Mutating a minibinder against archaeal PurS

The starting design was a helical minibinder of 94 residues, modelled against PurS, an archaeal subunit of phosphoribosylformylglycinamidine synthase. Every structure and outcome here is a computed prediction, presumably a reasonable guess but never measured.

Target sequence: MVKAKIYIFMRPEYLNGAADSKKEDLIRNGFAEVKDVTQSKYIELELQSSKSRKSLERRVDEMCKGLLANKVYETYRFEIETR

Starting binder: GLASVPKAERRAFLRAMLAAYRRFDRETSDLWGGSPEFERAFDRYVRTAERIYRAHPGVSRALEAEYGPKGLYVALFRFPSEASILRALRRLDQ

Predicted starting complex, target first:
Amino acid sequence: MVKAKIYIFMRPEYLNGAADSKKEDLIRNGFAEVKDVTQSKYIELELQSSKSRKSLERRVDEMCKGLLANKVYETYRFEIETR
Amino acid sequence: GLASVPKAERRAFLRAMLAAYRRFDRETSDLWGGSPEFERAFDRYVRTAERIYRAHPGVSRALEAEYGPKGLYVALFRFPSEASILRALRRLDQ
């Protein structure tokens, strides 16, 4: 069994007012040290495969590019944990 | 908004965006997400989209009247995939 941990972020050009609203709320409530707020999606996949690590990395990248993230307004990174 | 733009111009805009997206999709199919090569392909896509956006002044004026300088990114966000562009084209033909 192999686990893929996937982190998906909105591209900076598309950051909307939601992150700005959270930053404003934090500052308003006394957390003035907050310089920026970033929110992301997190996905875990359990994979049953005898493929090599390199082959699995390619497959997970294809899953992200094709389905899990939108390459126009999101970026992503992932880690693969064996065992 | 965009509904006030003549159908012929909206169709031409969407067809140009479809071609630009398909090129971007082909260029990135063999690239690792987040790689420098991937991001350069994305930058080319954005520059192409800007040229298309500016070449369709009914579209760009309509979006900029509502969203100001963010109009280009609103257009990109509304049509973020091949499927979304094809869906919009089909709706114009009804």
């Amino acid at each position: 069994m192999v686990k893929a941990k996937i982190y998906i972020f909105m591209r900076p050009e598309y950051l909307n007012g939601a992150a700005d609203s959270k930053k404003e709320d934090l500052i308003r409530n006394g957390f003035a040290e907050v310089k920026d707020v970033t929110q992301s999606k997190y996905i875990e996949l359990e994979l049953q495969s005898s493929k090599s690590r390199k082959s699995l990395e390619r497959r997970v990248d294809e899953m992200c590019k094709g389905l899990l993230a939108n390459k126009v307004y999101e970026t992503y990174r992932f880690e693969i944990e064996t065992r | 908004g965009l509904a006030s733009v003549p159908k012929a111009e909206r169709r031409a805009f969407l067809r140009a965006m479809l071609a630009a997206y398909r090129r971007f999709d082909r260029e990135t199919s063999d690239l690792w997400g987040g790689s420098p090569e991937f991001e350069r392909a994305f930058d080319r896509y954005v520059r192409t989209a800007e040229r298309i956006y500016r070449a369709h002044p009914g579209v760009s004026r309509a979006l900029e009247a509502e969203y100001g300088p963010k109009g280009l990114y609103v257009a990109l966000f509304r049509f973020p995939s091949e499927a979304s562009i094809l869906r919009a084209l089909r709706r114009l033909d009804q």

The binder sat around the target loop running from N70 to Y73. From its first helix, Y21 lay against target V72, while F24, D25 and T28 met target K71 through packing, a salt bridge and a hydrogen bond, respectively. Binder T28, S29 and L31 made backbone hydrogen bonds to target K65, and G33 did so to target D61 and Y76. Binder W32 rested on the target helix at E57, R58 and D61.

From the binder's second helix, F38 covered target K65 and K71, E39 paired with target R11, and F42 touched target R11 and V72. Its fourth helix gathered Y73, L76 and F77 around target Y14, and P80, in the following loop, reached target N70, V72 and Y73. Each variant was compared with its parent, the best design up to that point.

Grafting D25→Q and T28→F onto the starting design greatly loosened its predicted grip on the target. The variant could not be placed reliably. The mutations removed the charge and the hydroxyl that the first helix had offered target K71, which suggests that this lysine needs polar partners, although the bulk of phenylalanine may also have interfered.

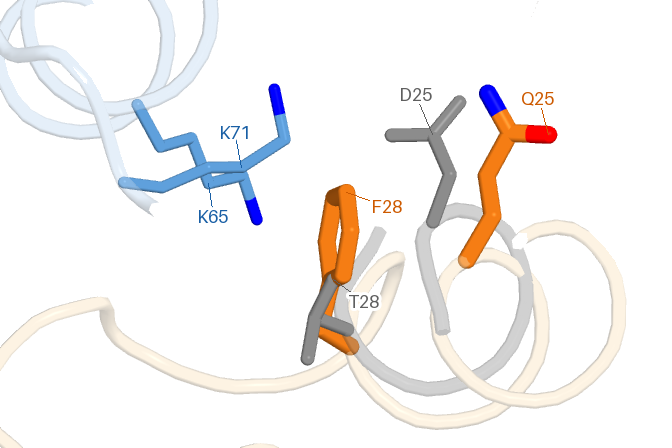
D25→Q and T28→F beside target K65 and K71, with old side chains in gray, new ones in orange and target residues in blue. Dashes in these pictures mark polar contacts in a single prediction; some don't hold up in repeat predictions, and the text doesn't count them.

With Y73→W and P80→A in place, the target was predicted to be engaged better, and this variant became the parent. Binder W73 lay on target E13 and Y14 as the tyrosine had, and A80 kept the backbone hydrogen bond to target N70 and the packing on target V72 and Y73. A broader ring or a freer loop may have helped, but the unchanged contacts did not explain the gain.

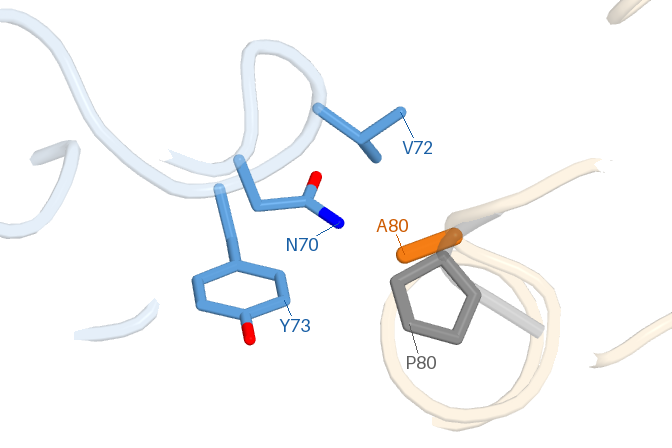
P80→A beside target N70, V72 and Y73.

One would expect the variant with F24→T and A80→V to bind far more weakly than the parent. No dependable complex emerged. Threonine probably could not replace the ring that had covered target K71 and V72, and a branched valine may have crowded the backbone's approach to target N70.

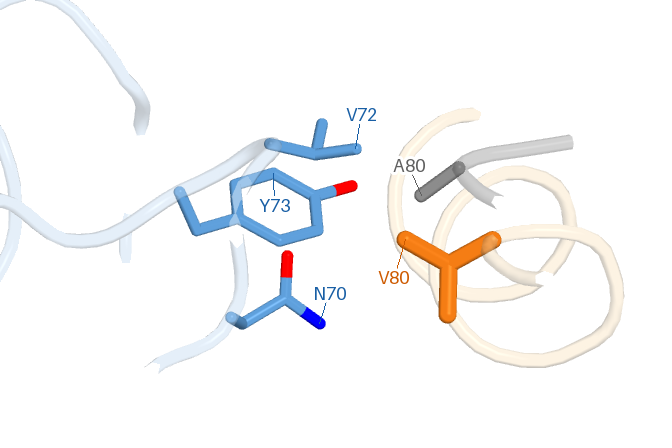
A80→V with target N70, V72 and Y73.

Compared with the parent, the binder carrying F77→I and A80→H showed a loss of predicted affinity. Isoleucine still touched target Y14 and Y73. Histidine leaned on target N70, V72 and Y73 but lacked alanine's backbone hydrogen bond to N70, a plausible cause, though neither mutation was tested alone.

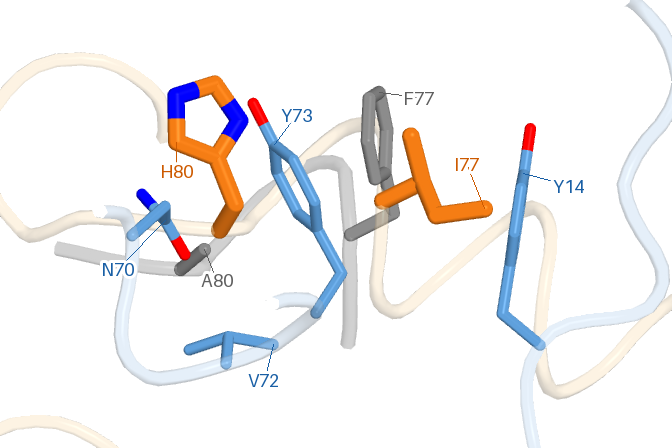
F77→I and A80→H near target Y14, N70, V72 and Y73.

Introducing F38→I and E39→D into the second helix sharply weakened the modelled grip and left the binding mode uncertain. Aspartate keeps glutamate's charge but is one carbon shorter, so it may have fallen short of target R11. Isoleucine lacks the flat face that F38 had presented to target K71.

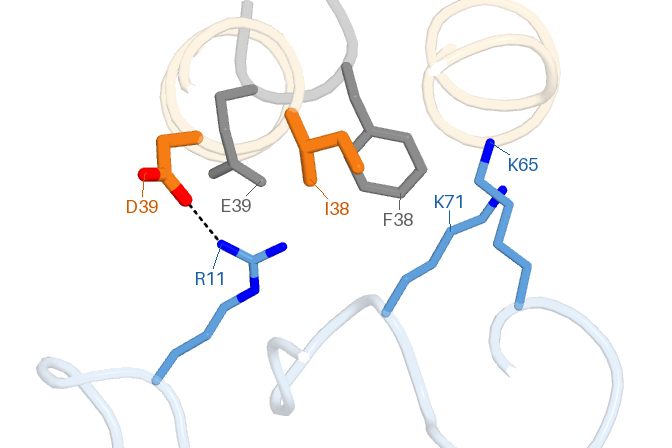
F38→I and E39→D near target R11, K65 and K71.

With F24→E and T28→D in the first helix, predicted engagement was far worse than the parent's, with no trustworthy placement. Acids might seem natural partners for target K65 and K71, but these replaced a packing ring and a hydrogen-bonding hydroxyl. Presumably, extra charge could not make up for that fit.

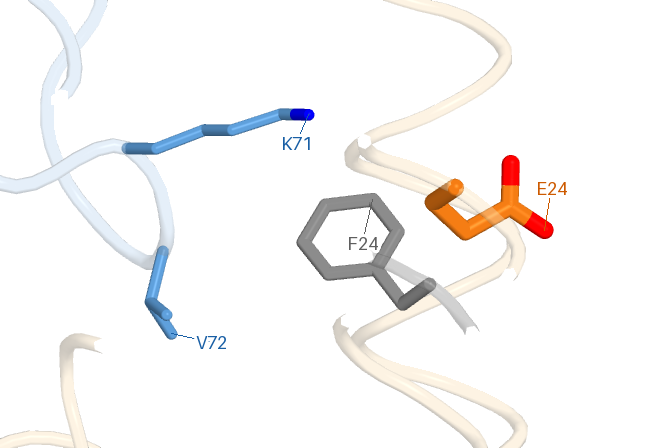
F24→E beside target K71 and V72.

The variant with F42→I and F77→A was expected to bind more tightly, and both mutations were carried forward. Binder I42 stayed on target R11 but gave up V72, while A77 stayed on target Y14 but gave up Y73. Lost contacts hardly explain an improvement, though the smaller side chains may have let the helices settle more comfortably.

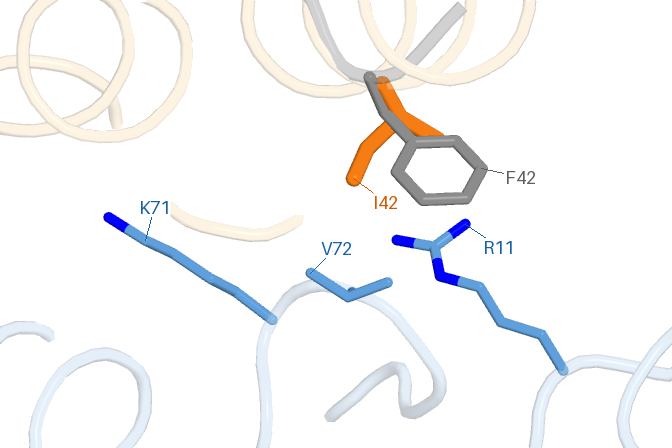
F42→I among target R11, K71 and V72.

Relative to this new parent, the binder carrying L76→V and A77→Q showed essentially no change in computed affinity, and the parent was kept. Both fourth-helix positions still touched target Y14, and glutamine also reached target Y73. Regaining that contact brought no evident benefit in this pairing.

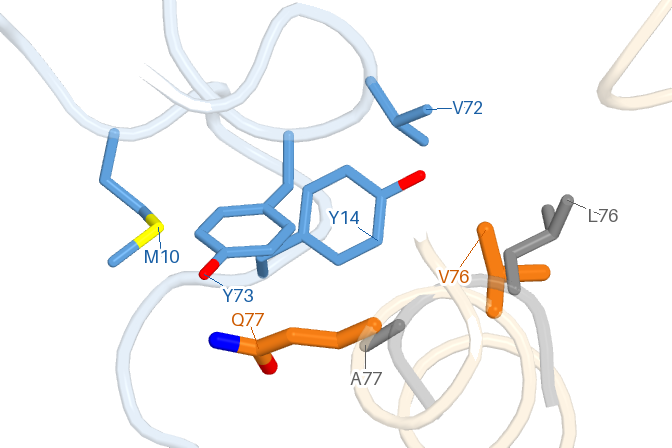
L76→V and A77→Q near target M10, Y14, V72 and Y73.

Putting A77→I and A80→V into the parent loosened its predicted hold severely, and no reliable arrangement was found. The alanines had faced target Y14 and the target's N70 loop, respectively. Since position 77 had already accommodated larger residues, valine at 80 was the likelier source of trouble.

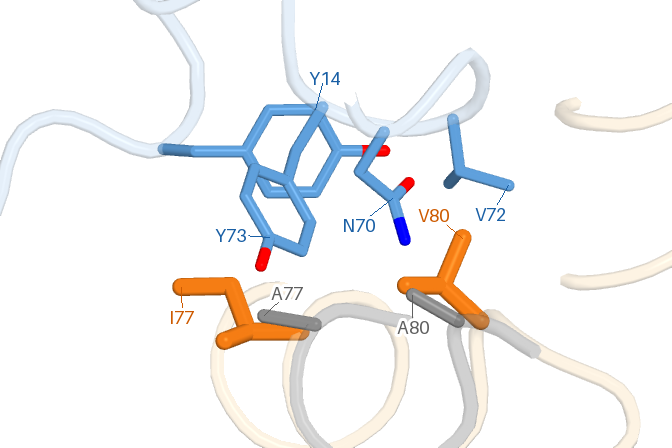
A77→I and A80→V laid onto the parent's pose, with target Y14, N70, V72 and Y73.

With K70→A and L76→E in the fourth helix, the modelled target was engaged far less well. Binder K70 had only grazed target L15, and alanine made no lasting contact. E76 stayed against target Y14 and even hydrogen-bonded to it, but binder I42 came off target R11 and A77 came off Y14. The new bond apparently did not repay the packing lost elsewhere.

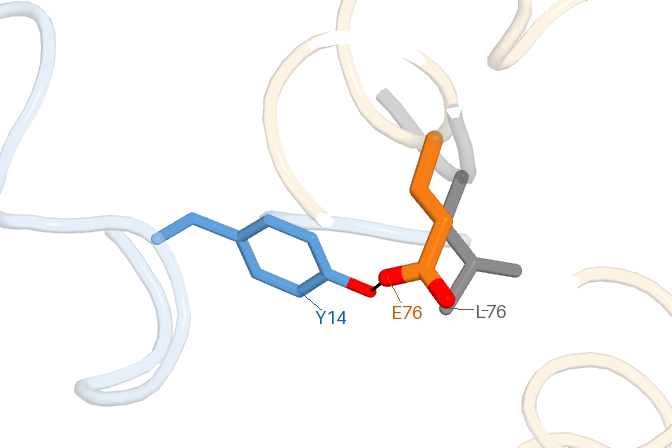
L76→E beside target Y14.

The K70→I and A80→V variant was expected to bind much more weakly than the parent, and its position on the target was unresolved. Binder K70 had made little contact, whereas A80 sat directly against the target loop, so suspicion again fell on the valine.

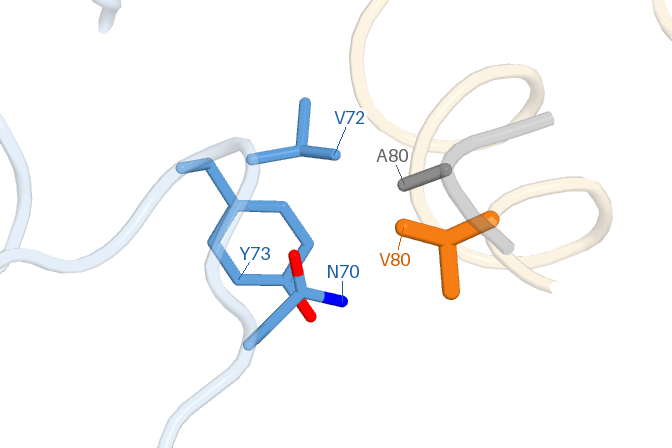
A80→V facing target N70, V72 and Y73.

Against the parent, the binder carrying F24→W and W73→N showed a large loss of predicted affinity, without a credible complex to inspect. Tryptophan may have been too large for the spot beside target K71, while asparagine offered little of the surface that binder W73 had spread over target E13 and Y14.

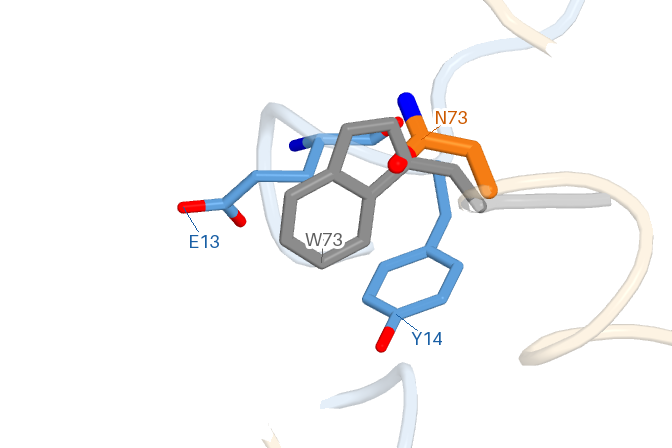
W73→N laid onto the parent's pose, with target E13 and Y14.

Adding G33→N and L76→T to the parent loosened its computed grip. T76 still touched target Y14. In the binder's loop, N33 packed against target Y76 and bonded to its backbone, but glycine's bond to target D61 was gone. Binder W32 also lost target R58, although I42 gained target V72. A side chain at 33 may have shifted the loop away from the target helix.

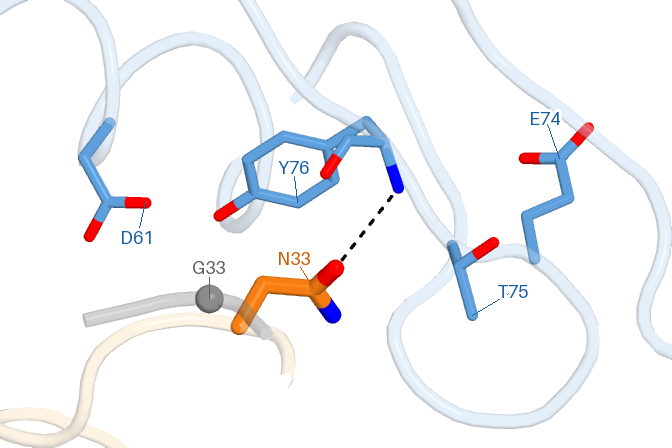
G33→N near target D61, E74, T75 and Y76.

With F24→L and L31→D in place, predicted engagement fell far below the parent's, and the binder found no convincing seat. Leucine kept position 24 hydrophobic but removed its ring from target K71. Binder L31 had bonded to target K65 through the backbone, so any harm from aspartate may have come through the loop's shape.

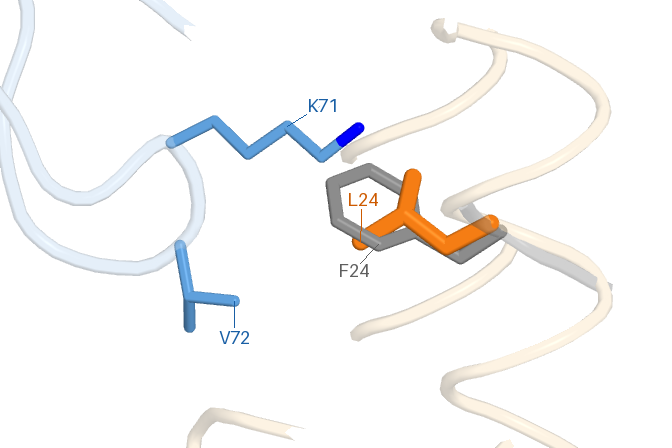
F24→L laid onto the parent's pose, with target K71 and V72.

One would expect the L76→M and A80→R variant to bind far more weakly than the parent. Its contacts could not be assigned. Methionine was a conservative change beside target Y14, so the long, charged arginine, replacing a methyl group against the target's N70 loop, seemed the more disruptive.

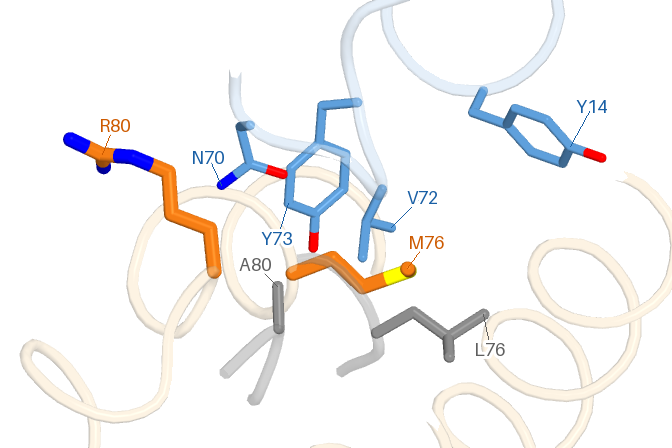
L76→M and A80→R near target Y14, N70, V72 and Y73.

The binder carrying W32→Q and A80→L showed a steep drop from the parent in predicted affinity, with no well-defined complex. Glutamine removed the broad ring that had lain across target E57, R58 and D61, and leucine added bulk beside target N70. Either could have been enough.

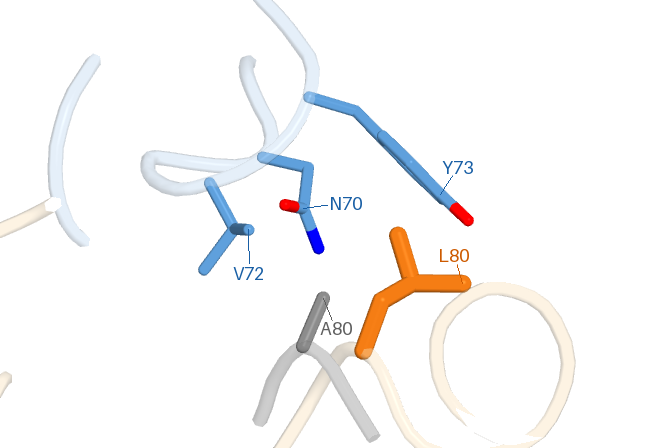
A80→L beside target N70, V72 and Y73.

Grafting I42→H and L86→R onto the parent improved its predicted grip, and this variant took over as parent. Where isoleucine had only packed against target R11, histidine also hydrogen-bonded to it, regained target V72 and bonded to that residue's backbone. Binder F38 picked up target K65 as well. R86, in the fifth helix, made no lasting target contact, nor had the leucine. Histidine's compact, polar ring was therefore the likelier contributor, though it was not tested alone.

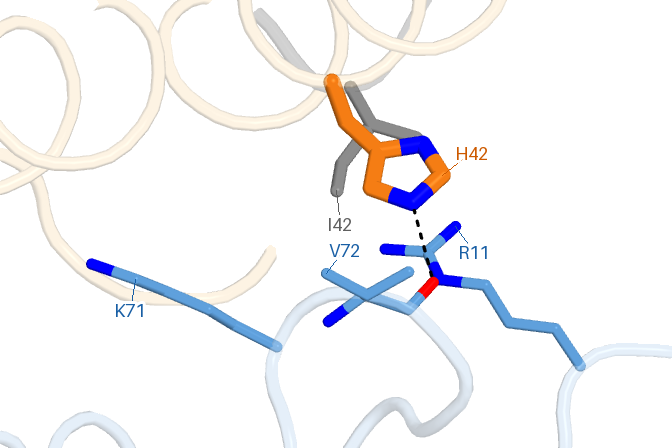
I42→H among target R11, K71 and V72.

In comparison to that parent, the binder carrying F24→S and F38→D showed a large loss of computed affinity and could not be positioned with confidence. Both rings had lain against target K71, and F38 against target K65 too. Small polar residues presumably left the hydrocarbon stems of those lysines uncovered.

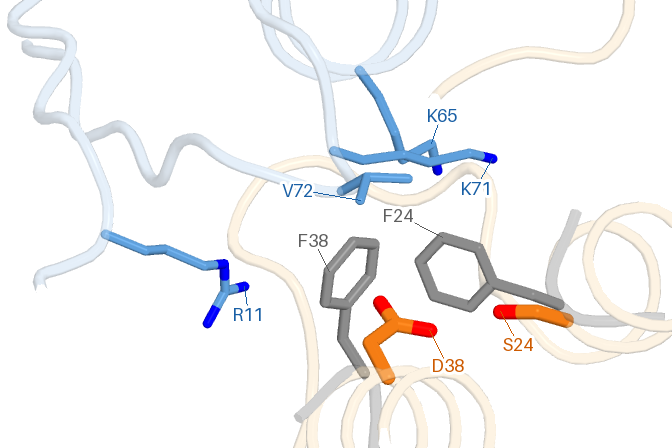
F24→S and F38→D laid onto the parent's pose, with target R11, K65, K71 and V72.

The best design overall therefore carried F42→H (by way of isoleucine), Y73→W, F77→A, P80→A and L86→R. It was predicted to bind far better than the starting design, through a confidently modelled interface in which binder Y45 also touched target V72.

Final binder: GLASVPKAERRAFLRAMLAAYRRFDRETSDLWGGSPEFERAHDRYVRTAERIYRAHPGVSRALEAEYGPKGLWVALARFASEASIRRALRRLDQ

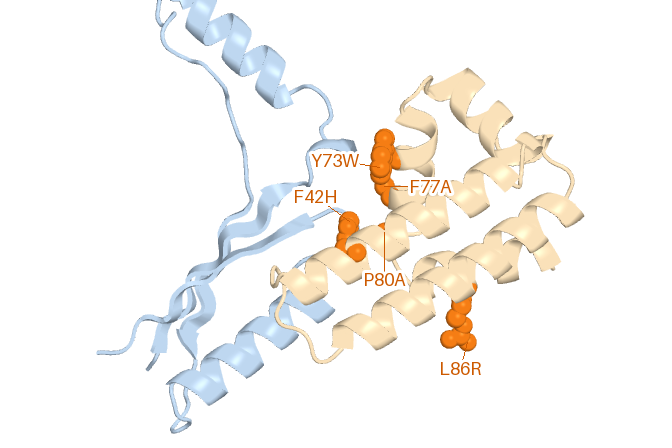
The whole final complex, with the target in pale blue, the binder in pale orange and side chains that differ from the start as orange spheres.

The predictions favor a binder that surrounds target K65 and K71 with both aromatic and polar partners: phenylalanines at 24 and 38, D25 and T28 for the charged tip of K71, and backbone hydrogen bonds to K65. They also favor keeping binder W32 and G33 against the target helix, E39 opposite target R11, and a ring capable of hydrogen bonding, histidine, at 42 between target R11 and V72. Around target Y14, the preferred arrangement was a large aromatic at binder position 73, a hydrophobic residue at 76 and alanine at 77, with some latitude at the last two. At 80 it was a small residue that preserved the backbone bond to target N70.

The predictions argue against branched or bulky residues at 80, replacing the rings at 24, 32 or 38, and adding acids simply because target lysines are nearby. Because the mutations always came in pairs, these preferences are inferences, firmest at 24 and 80, where the same pattern recurred with different partners.